The starting design was a nanobody modelled against an HPt domain-containing protein from Planctomycetota. Its structures and all the outcomes below were predictions, with no binding measurements behind them.

Target sequence: MGQAAGRVSATRAAEHGVVRRREWNSMTQTQSDVLVSELAADPDLRDLVELFVQELPKRVVALQAALAKRDYLTMARLSHQLKGSAGGYGFPRISDAAKVLETIVKSRGSDADMEASLNQLADLCAKARATSD

Starting nanobody, numbered sequentially along the chain: QVQLVESGGGLVQAGGTLKLSCAASGSKFRINPMAWYRQAPGKQRELVASIMEYGFPLYADSVKGRFTISKDNAENTLYLRMNSLKPEDTAVYYCKAVRITPDGTLIYWGQGTQVTVSS

Backbone model:
């Protein structure tokens, strides 16, 4: 039994709250489908969170490249680092998704399970924002 | 109460290297993240690099590939190795430490160390 990430992910997705319509914020171009840092209200931390968010795509690409090479040691290291960093920068859902990927890698799960978990992590990272603007 | 003391600044020619240190003392708290900022005369203070306790270094675009941030957790010391220095890197460099608690965020700053890069 490698994992049950699909069931848990579906439950979390079903419990995800309100989706703001594009029309409501048409003048501001605000998307309701974003993930705002829990630290967003603290102006002393904004630049730190912004720098982290800007780096997330590179870290996702690095994980994707490691999977393509079947470099599981690199995958475990990168997912472990992202788990800790995302938690520290106020992204618990990204941290949780990184933990799931780390667990699959360390338990020698299938490449298909790693890819599915990585796709979910990548989706969350793409939604990350330092502020609610 | 955390005290941060920067050292390692100085005058260096363009293309040169410096290594800055920031010793954190007087605290039994975990400090996470830590960061380097810089402020040139007449400019706003800007984030240069940051790092979490066990890694994940981040860099401003202006220093990426030239600067390396690191932390020695045993010595509780933050480092910034600056290679290929340019006159535009001339600034006072400040260490920042953040401690996020359930009750709020505590921010600590050092007094700064001057870096001057001559052409």

The nanobody lay across a largely helical surface. Its CDR2 covered target L51, F52 and the stretch from Q81 to Y89, while CDR3 reached the loop carrying target L39, D44 and L45. From the framework, binder Y37 hydrogen-bonded to target D47 and binder K64 formed a salt bridge with target E55. This design served as the initial running best.

The first candidate changed M to S at position 52 and F to M at position 56, both in CDR2. The methionine had rested on target S85, G88 and Y89, and the phenylalanine on target F52, R59, Q81, L82 and S85. The calculation disfavored the pair. In a shifted pose, binder S52 hydrogen-bonded to target S85, while binder M56 no longer reached target L82. A flexible chain may have filled that site less well than a ring, although either mutation could have been responsible.

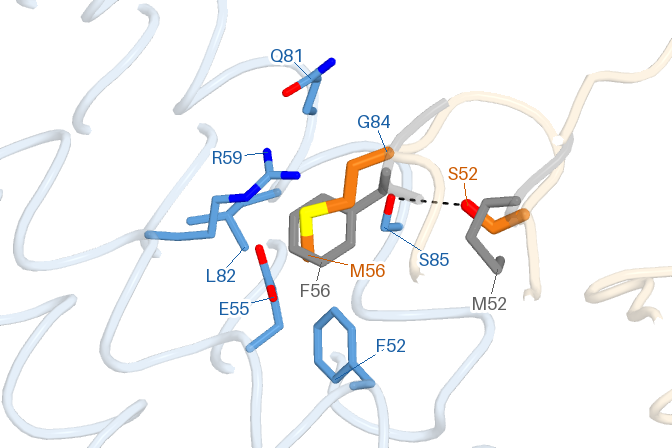
F to M at position 56 and M to S at position 52 near target F52, R59, Q81 and S85, with old side chains gray, new ones orange and target residues blue. Only one of the repeated predictions is pictured each time, with dashes for its possible hydrogen bonds; the description keeps to bonds found in a majority of the models.

The next candidate changed F to R at position 56, replacing the ring that lay between target F52, R59 and L82. The predicted effect was strongly negative. No reliable binding arrangement emerged, so there were no new contacts to read. Arginine would plausibly have brought a positive charge into a partly nonpolar site already bordered by target R59.

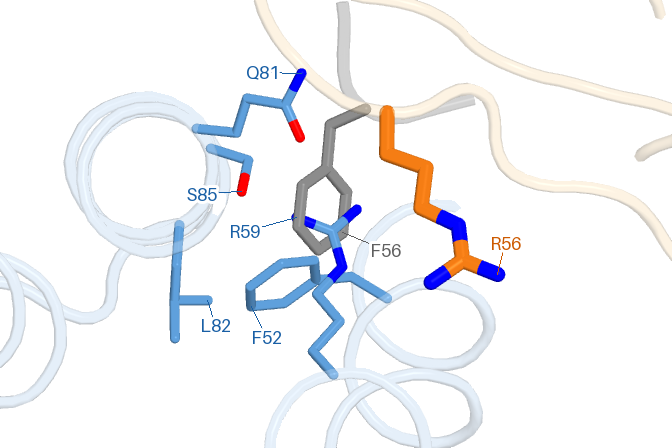
F to R at position 56, with target F52, R59, Q81, L82 and S85.

Another candidate combined Y to W at position 59 in CDR2 with T to Y at position 105 in CDR3. The tyrosine had only grazed target L51, while the threonine hydrogen-bonded to target D42 and touched L45. The modelled interface deteriorated. Binder W59 remained peripheral and Y105 kept the threonine's partners, but the pose moved and binder I100 lost target L39. The added bulk may have displaced CDR3.

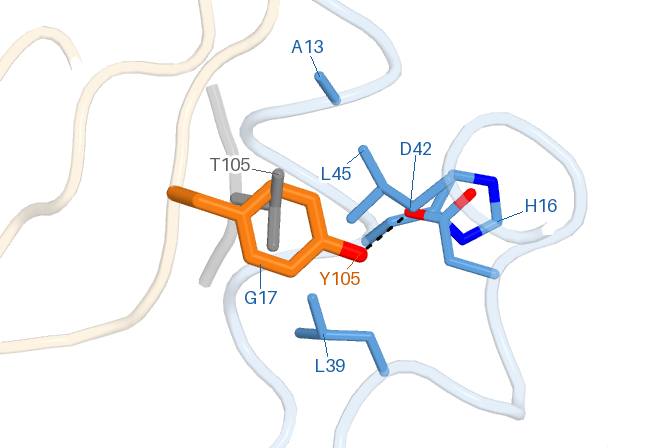
T to Y at position 105 near target L39, D42 and L45, with the old binder laid onto the new pose.

M to S at position 52 was then tried alone, removing the long side chain over target S85, G88 and Y89. The calculation favored it, and it became the running best. The serine hydrogen-bonded to target S85 and to the backbone of G84 and S85. As the pose shifted, binder F56 gained contact with target E55 and a backbone hydrogen bond to S85. A small hydroxyl probably suited this glycine-rich stretch of helix, where the backbone is accessible. The result also pointed to the loss of binder F56 as the liability in the first candidate.

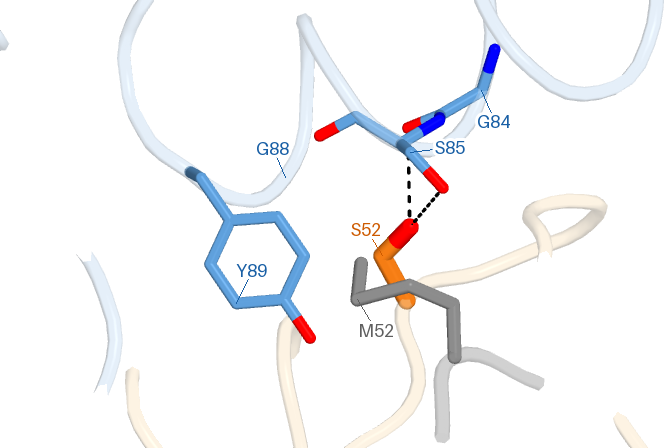
M to S at position 52, with target G84, S85, G88 and Y89.

Next came Y to D at position 54 and L to N at position 58, both in CDR2. The tyrosine had skimmed target H80 and Q81, and the leucine had lain against target L51, F52, E55 and Y89. Together they were computed to be highly unfavorable. Binder D54 hydrogen-bonded to the backbone of target G84, but N58 retained only target L51 and E55, and binder F56 lost target F52, E55 and L82. Polar groups on either side of that ring may have unsettled it.

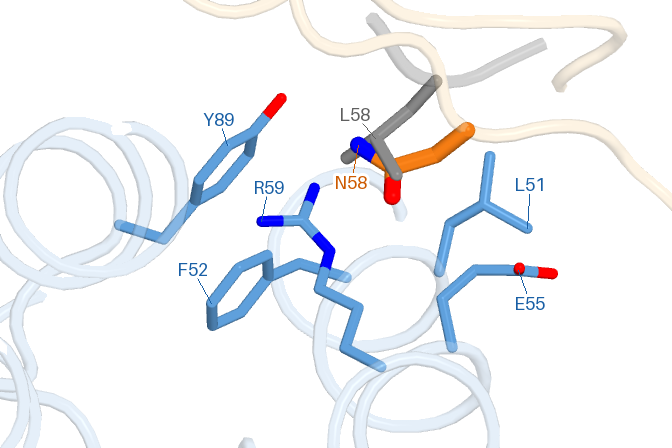
L to N at position 58, with target L51, F52, E55, R59 and Y89.

Y to D at position 54 was also tested by itself, again replacing the ring at the edge of target H80 and Q81. It was expected to hurt. The aspartate touched target H80 and bonded to the backbone of G84, but binder F56 lost its contact with target E55 and its backbone bond to S85. The new bond apparently did not repay those losses. Since the previous pair had fared worse still, asparagine at position 58 probably carried a cost of its own.

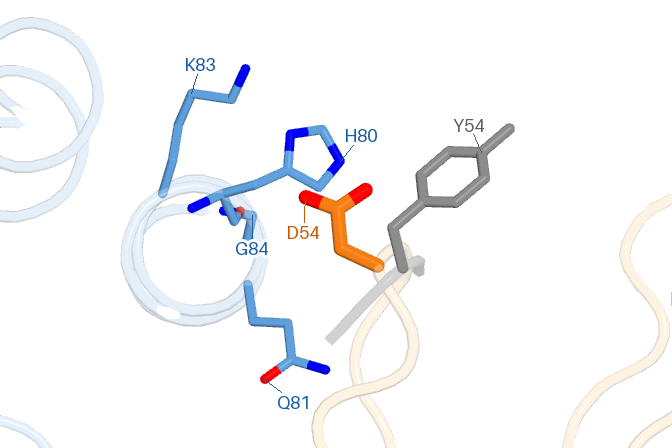
Y to D at position 54 near target H80, Q81 and G84, with the old binder laid onto the new pose.

The following candidate changed G to A at position 55, a CDR2 residue in faint contact with target Q81, G84 and S85. The modelled interface deteriorated sharply. The alanine met target S85, while binder F56 lost target Q81 and its backbone bond to S85. The mutation may have altered how the loop settled on the helix, although the contacts did not fully explain so large an effect.

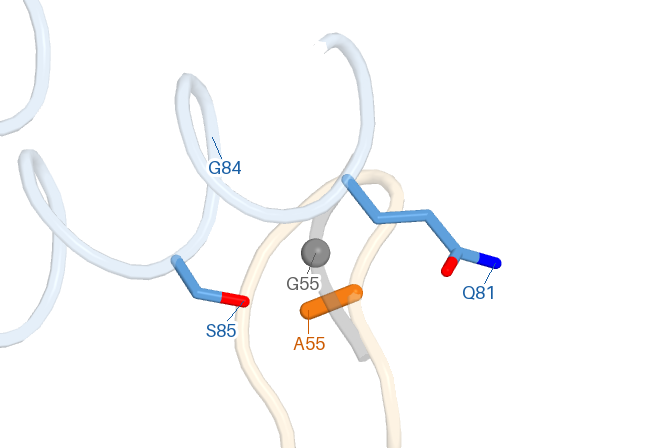
G to A at position 55, with target Q81, G84 and S85.

At the base of CDR3, K to W at position 96 replaced a lysine that hydrogen-bonded to the backbone of target D44 and touched L48. This was disfavored by the calculation. The tryptophan lay against target L45 and L48, but the pose moved, separating binder Y37 from target D47 and binder V98 from target L45. A slender, positive side chain probably suited this acidic neighborhood better than a broad ring.

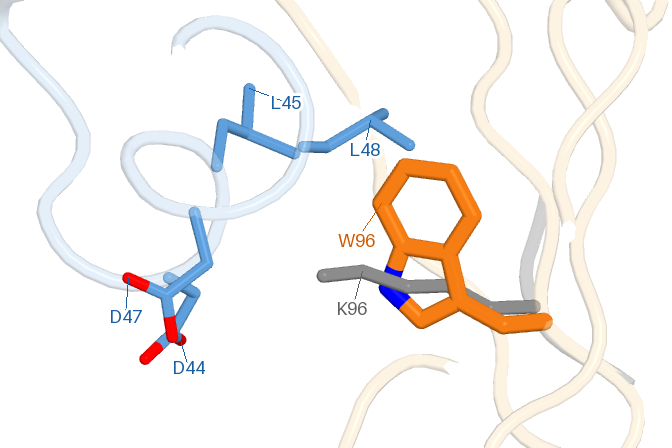
K to W at position 96, with target D44, L45, D47 and L48.

A further candidate paired G to T at position 55 with K to P at position 96. The glycine had lain near target Q81, G84 and S85, and the lysine had engaged target D44 and L48. The predicted effect was severely negative. Neither new residue held a steady contact, and in the shifted pose binder Y37 left target D47 and binder F56 left target Q81. Proline could not donate the lysine's hydrogen bond, and the branched threonine may have disturbed CDR2, but their costs could not be separated.

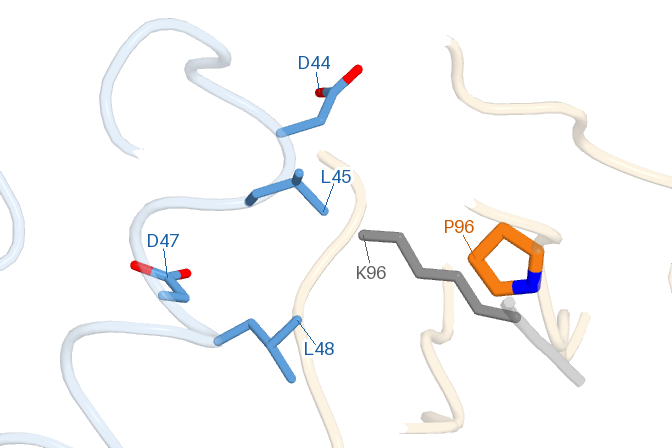
K to P at position 96, with target D44, L45, D47 and L48.

The next mutations were P to I at position 33 in CDR1 and I to R at position 100 in CDR3. The proline had touched target Y89, and the isoleucine target L39. The modelled interface improved, and both were carried forward. Binder I33 reached target L48 as well as Y89. Binder R100 kept target L39, added G88, formed a salt bridge with E38 and hydrogen-bonded to the backbone of G87. Arginine seemed to suit a site offering nonpolar surface for its stem and oxygens for its tip, though the isoleucine's wider contact may have mattered too.

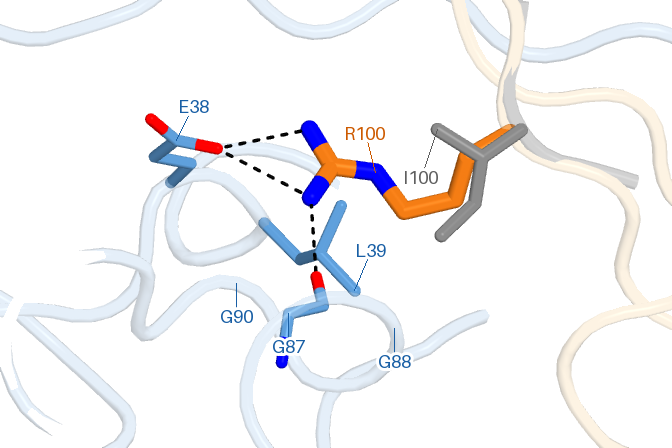
I to R at position 100 near target E38, L39, G87 and G88, with the old binder laid onto the new pose.

Back in CDR2, P to T at position 57 was combined with L to A at position 58. The proline's backbone had hydrogen-bonded to target R59, and the leucine now touched target L51, F52 and E55. The pair was computed to be favorable and became the running best. Binder T57 kept the backbone bond and A58 retained target L51 and E55. Binder Y54 settled against target H80 and Q81, although binder S50 lost its hydrogen bond to target Y89. The loop may have gained freedom to seat itself. Alanine gave up target F52 just as asparagine had, but without placing a polar amide beside target L51.

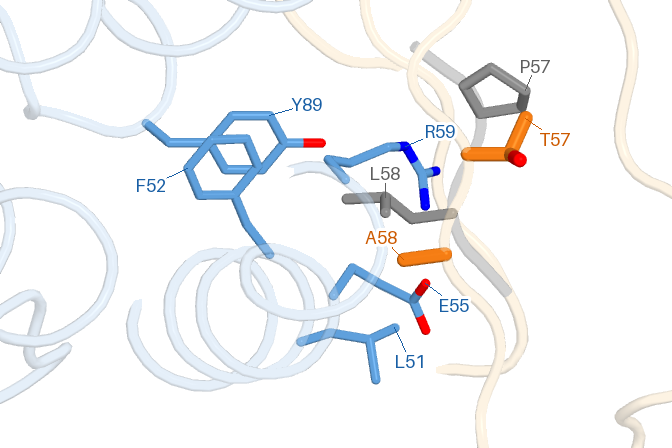
L to A at position 58 and P to T at position 57, with target L51, F52, E55, R59 and Y89.

Another CDR2 candidate changed I to A at position 51 and G to P at position 55. The isoleucine had only brushed target Y89, whereas the glycine's backbone now hydrogen-bonded to target Q81. The calculation disfavored these mutations. The alanine stayed marginal, the proline lacked the bond, and binder Y54 and F56 both lost their hold on target Q81. Proline's rigid backbone, with no amide hydrogen, was a likely cause, though the smaller residue at position 51 could also have loosened the loop.

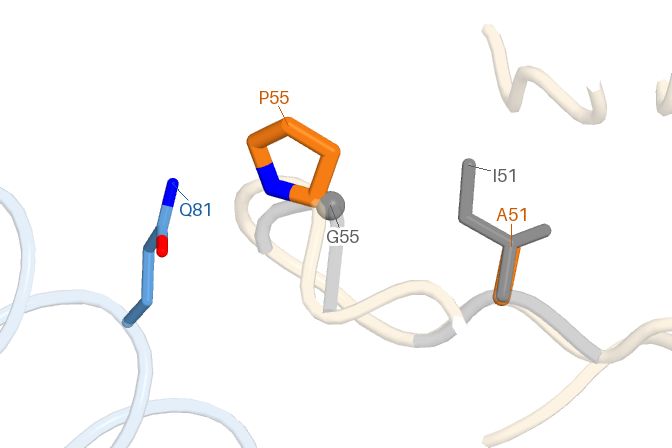
G to P at position 55 and I to A at position 51, with target Q81.

N to G at position 32 in CDR1 was then joined with F to V at position 56. The asparagine had been in slight contact with target G88, and the phenylalanine spanned target F52, E55, R59, Q81, L82 and S85. The combination was expected to hurt. The glycine made no lasting contact, the valine fell short of target E55 and L82, and the backbone bonds from binder G55 and T57 disappeared. Valine was probably too small to replace the ring, although it was not tested alone.

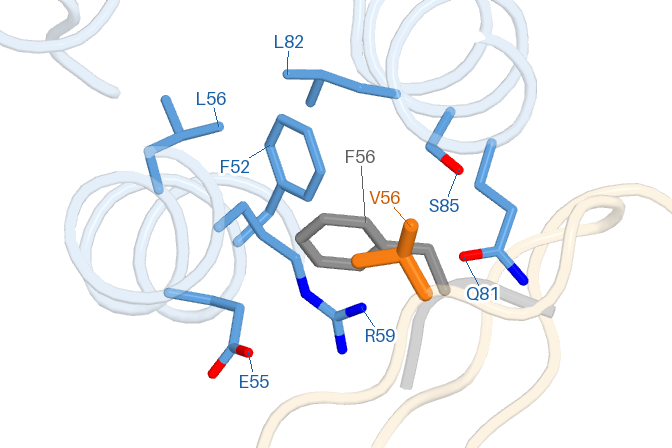
F to V at position 56, with target F52, E55, R59, Q81, L82 and S85.

The next candidate made Y to F at position 54 and Y to F at position 59. The former tyrosine lay on target H80, Q81 and G84, and the latter at the fringe of target L51. The predicted effect was neutral, and the running best was retained. Both phenylalanines reproduced the old contacts, suggesting that neither hydroxyl contributed much.

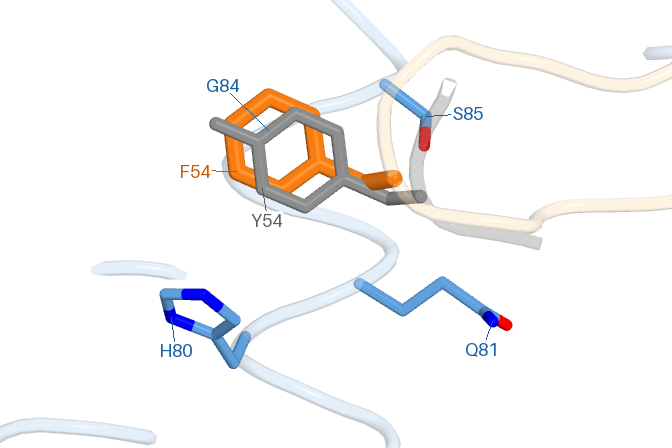
Y to F at position 54, with target H80, Q81, G84 and S85.

G to D at position 55 was tried with T to A at position 57. The old residues had hydrogen-bonded through their backbones to target Q81 and R59, respectively. The modelled interface was about as good as before, and neither mutation was kept. Both bonds survived, as backbone bonds can when side chains change, although binder Y54 lost side-chain contact with target Q81. Position 55 therefore did not strictly require glycine. The contacts left unclear why aspartate was tolerated here when alanine had been so costly in an earlier design.

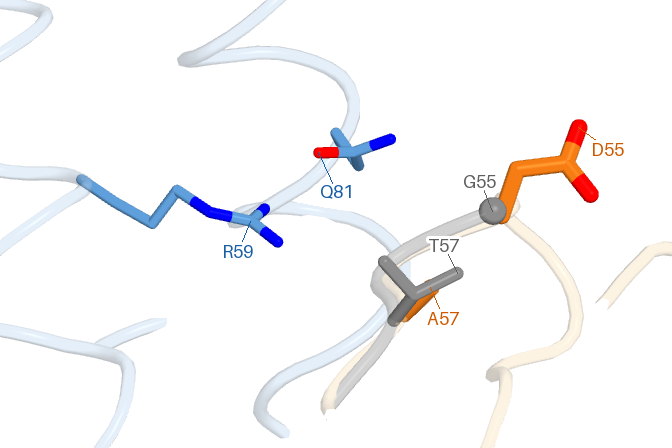
T to A at position 57 and G to D at position 55, with target R59 and Q81.

A further pair was Y to L at position 59 and G to S at position 104 in CDR3. The tyrosine hardly reached target L51, and the glycine had no regular partner. The calculation showed no real preference, so the running best stood. The new residues were just as detached, probably because both positions lay outside the core of the interface.

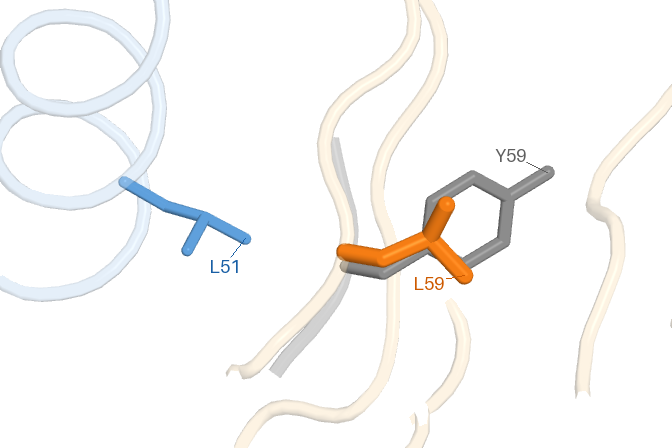
Y to L at position 59, with target L51.

Y to L at position 54 was then combined with R to L at position 100. The tyrosine had covered target H80, Q81 and G84, and the arginine had engaged target E38, L39, G87 and G88. This candidate was computed to be unfavorable. In a shifted pose, binder L54 kept target G84 and the backbone bond to Q81 but lost H80, while binder L100 touched only target G88. Losing the flat ring, the salt bridge or both could have accounted for the decline.

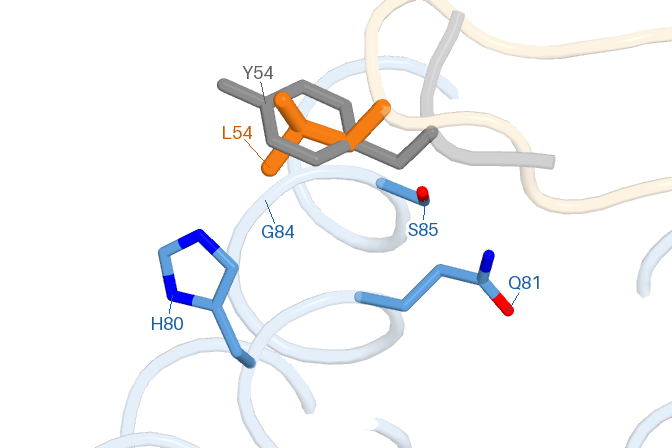
Y to L at position 54, with target H80, Q81, G84 and S85.

The best design overall carried P to I at position 33, M to S at position 52, P to T at position 57, L to A at position 58 and I to R at position 100. The calculation favored it strongly over the start and placed its interface with confidence.

Final sequence: QVQLVESGGGLVQAGGTLKLSCAASGSKFRINIMAWYRQAPGKQRELVASISEYGFTAYADSVKGRFTISKDNAENTLYLRMNSLKPEDTAVYYCKAVRRTPDGTLIYWGQGTQVTVSS

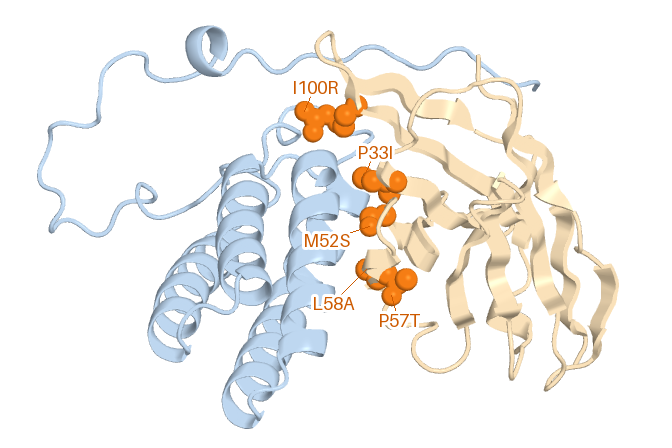
The whole final complex, with the target pale blue, the binder pale orange and the side chains that differ from the start as orange spheres.

For this target, the predictions favored a CDR2 fitted closely to the helices: phenylalanine at binder position 56 between target F52, R59 and L82, a small hydroxyl at 52 for target G84 and S85, and an aromatic ring at 54 beside target H80 and Q81. Around the acidic loop they favored lysine at binder position 96 for target D44, with binder Y37 bonded to target D47. Arginine at 100 for target E38 and isoleucine at 33 for target L48 and Y89 were favored as a pair, as were threonine at 57 and alanine at 58. Binder position 59 appeared to matter little.

The predictions argued against charge or a smaller side chain at binder position 56, aspartate at 54, asparagine at 58, and tryptophan or proline at 96, though several of these were seen only in combination. Position 55 was safest as glycine, with aspartate the only replacement tolerated. Throughout, a new contact was not enough to earn a favorable prediction when it came at the expense of those made by binder F56 or Y37.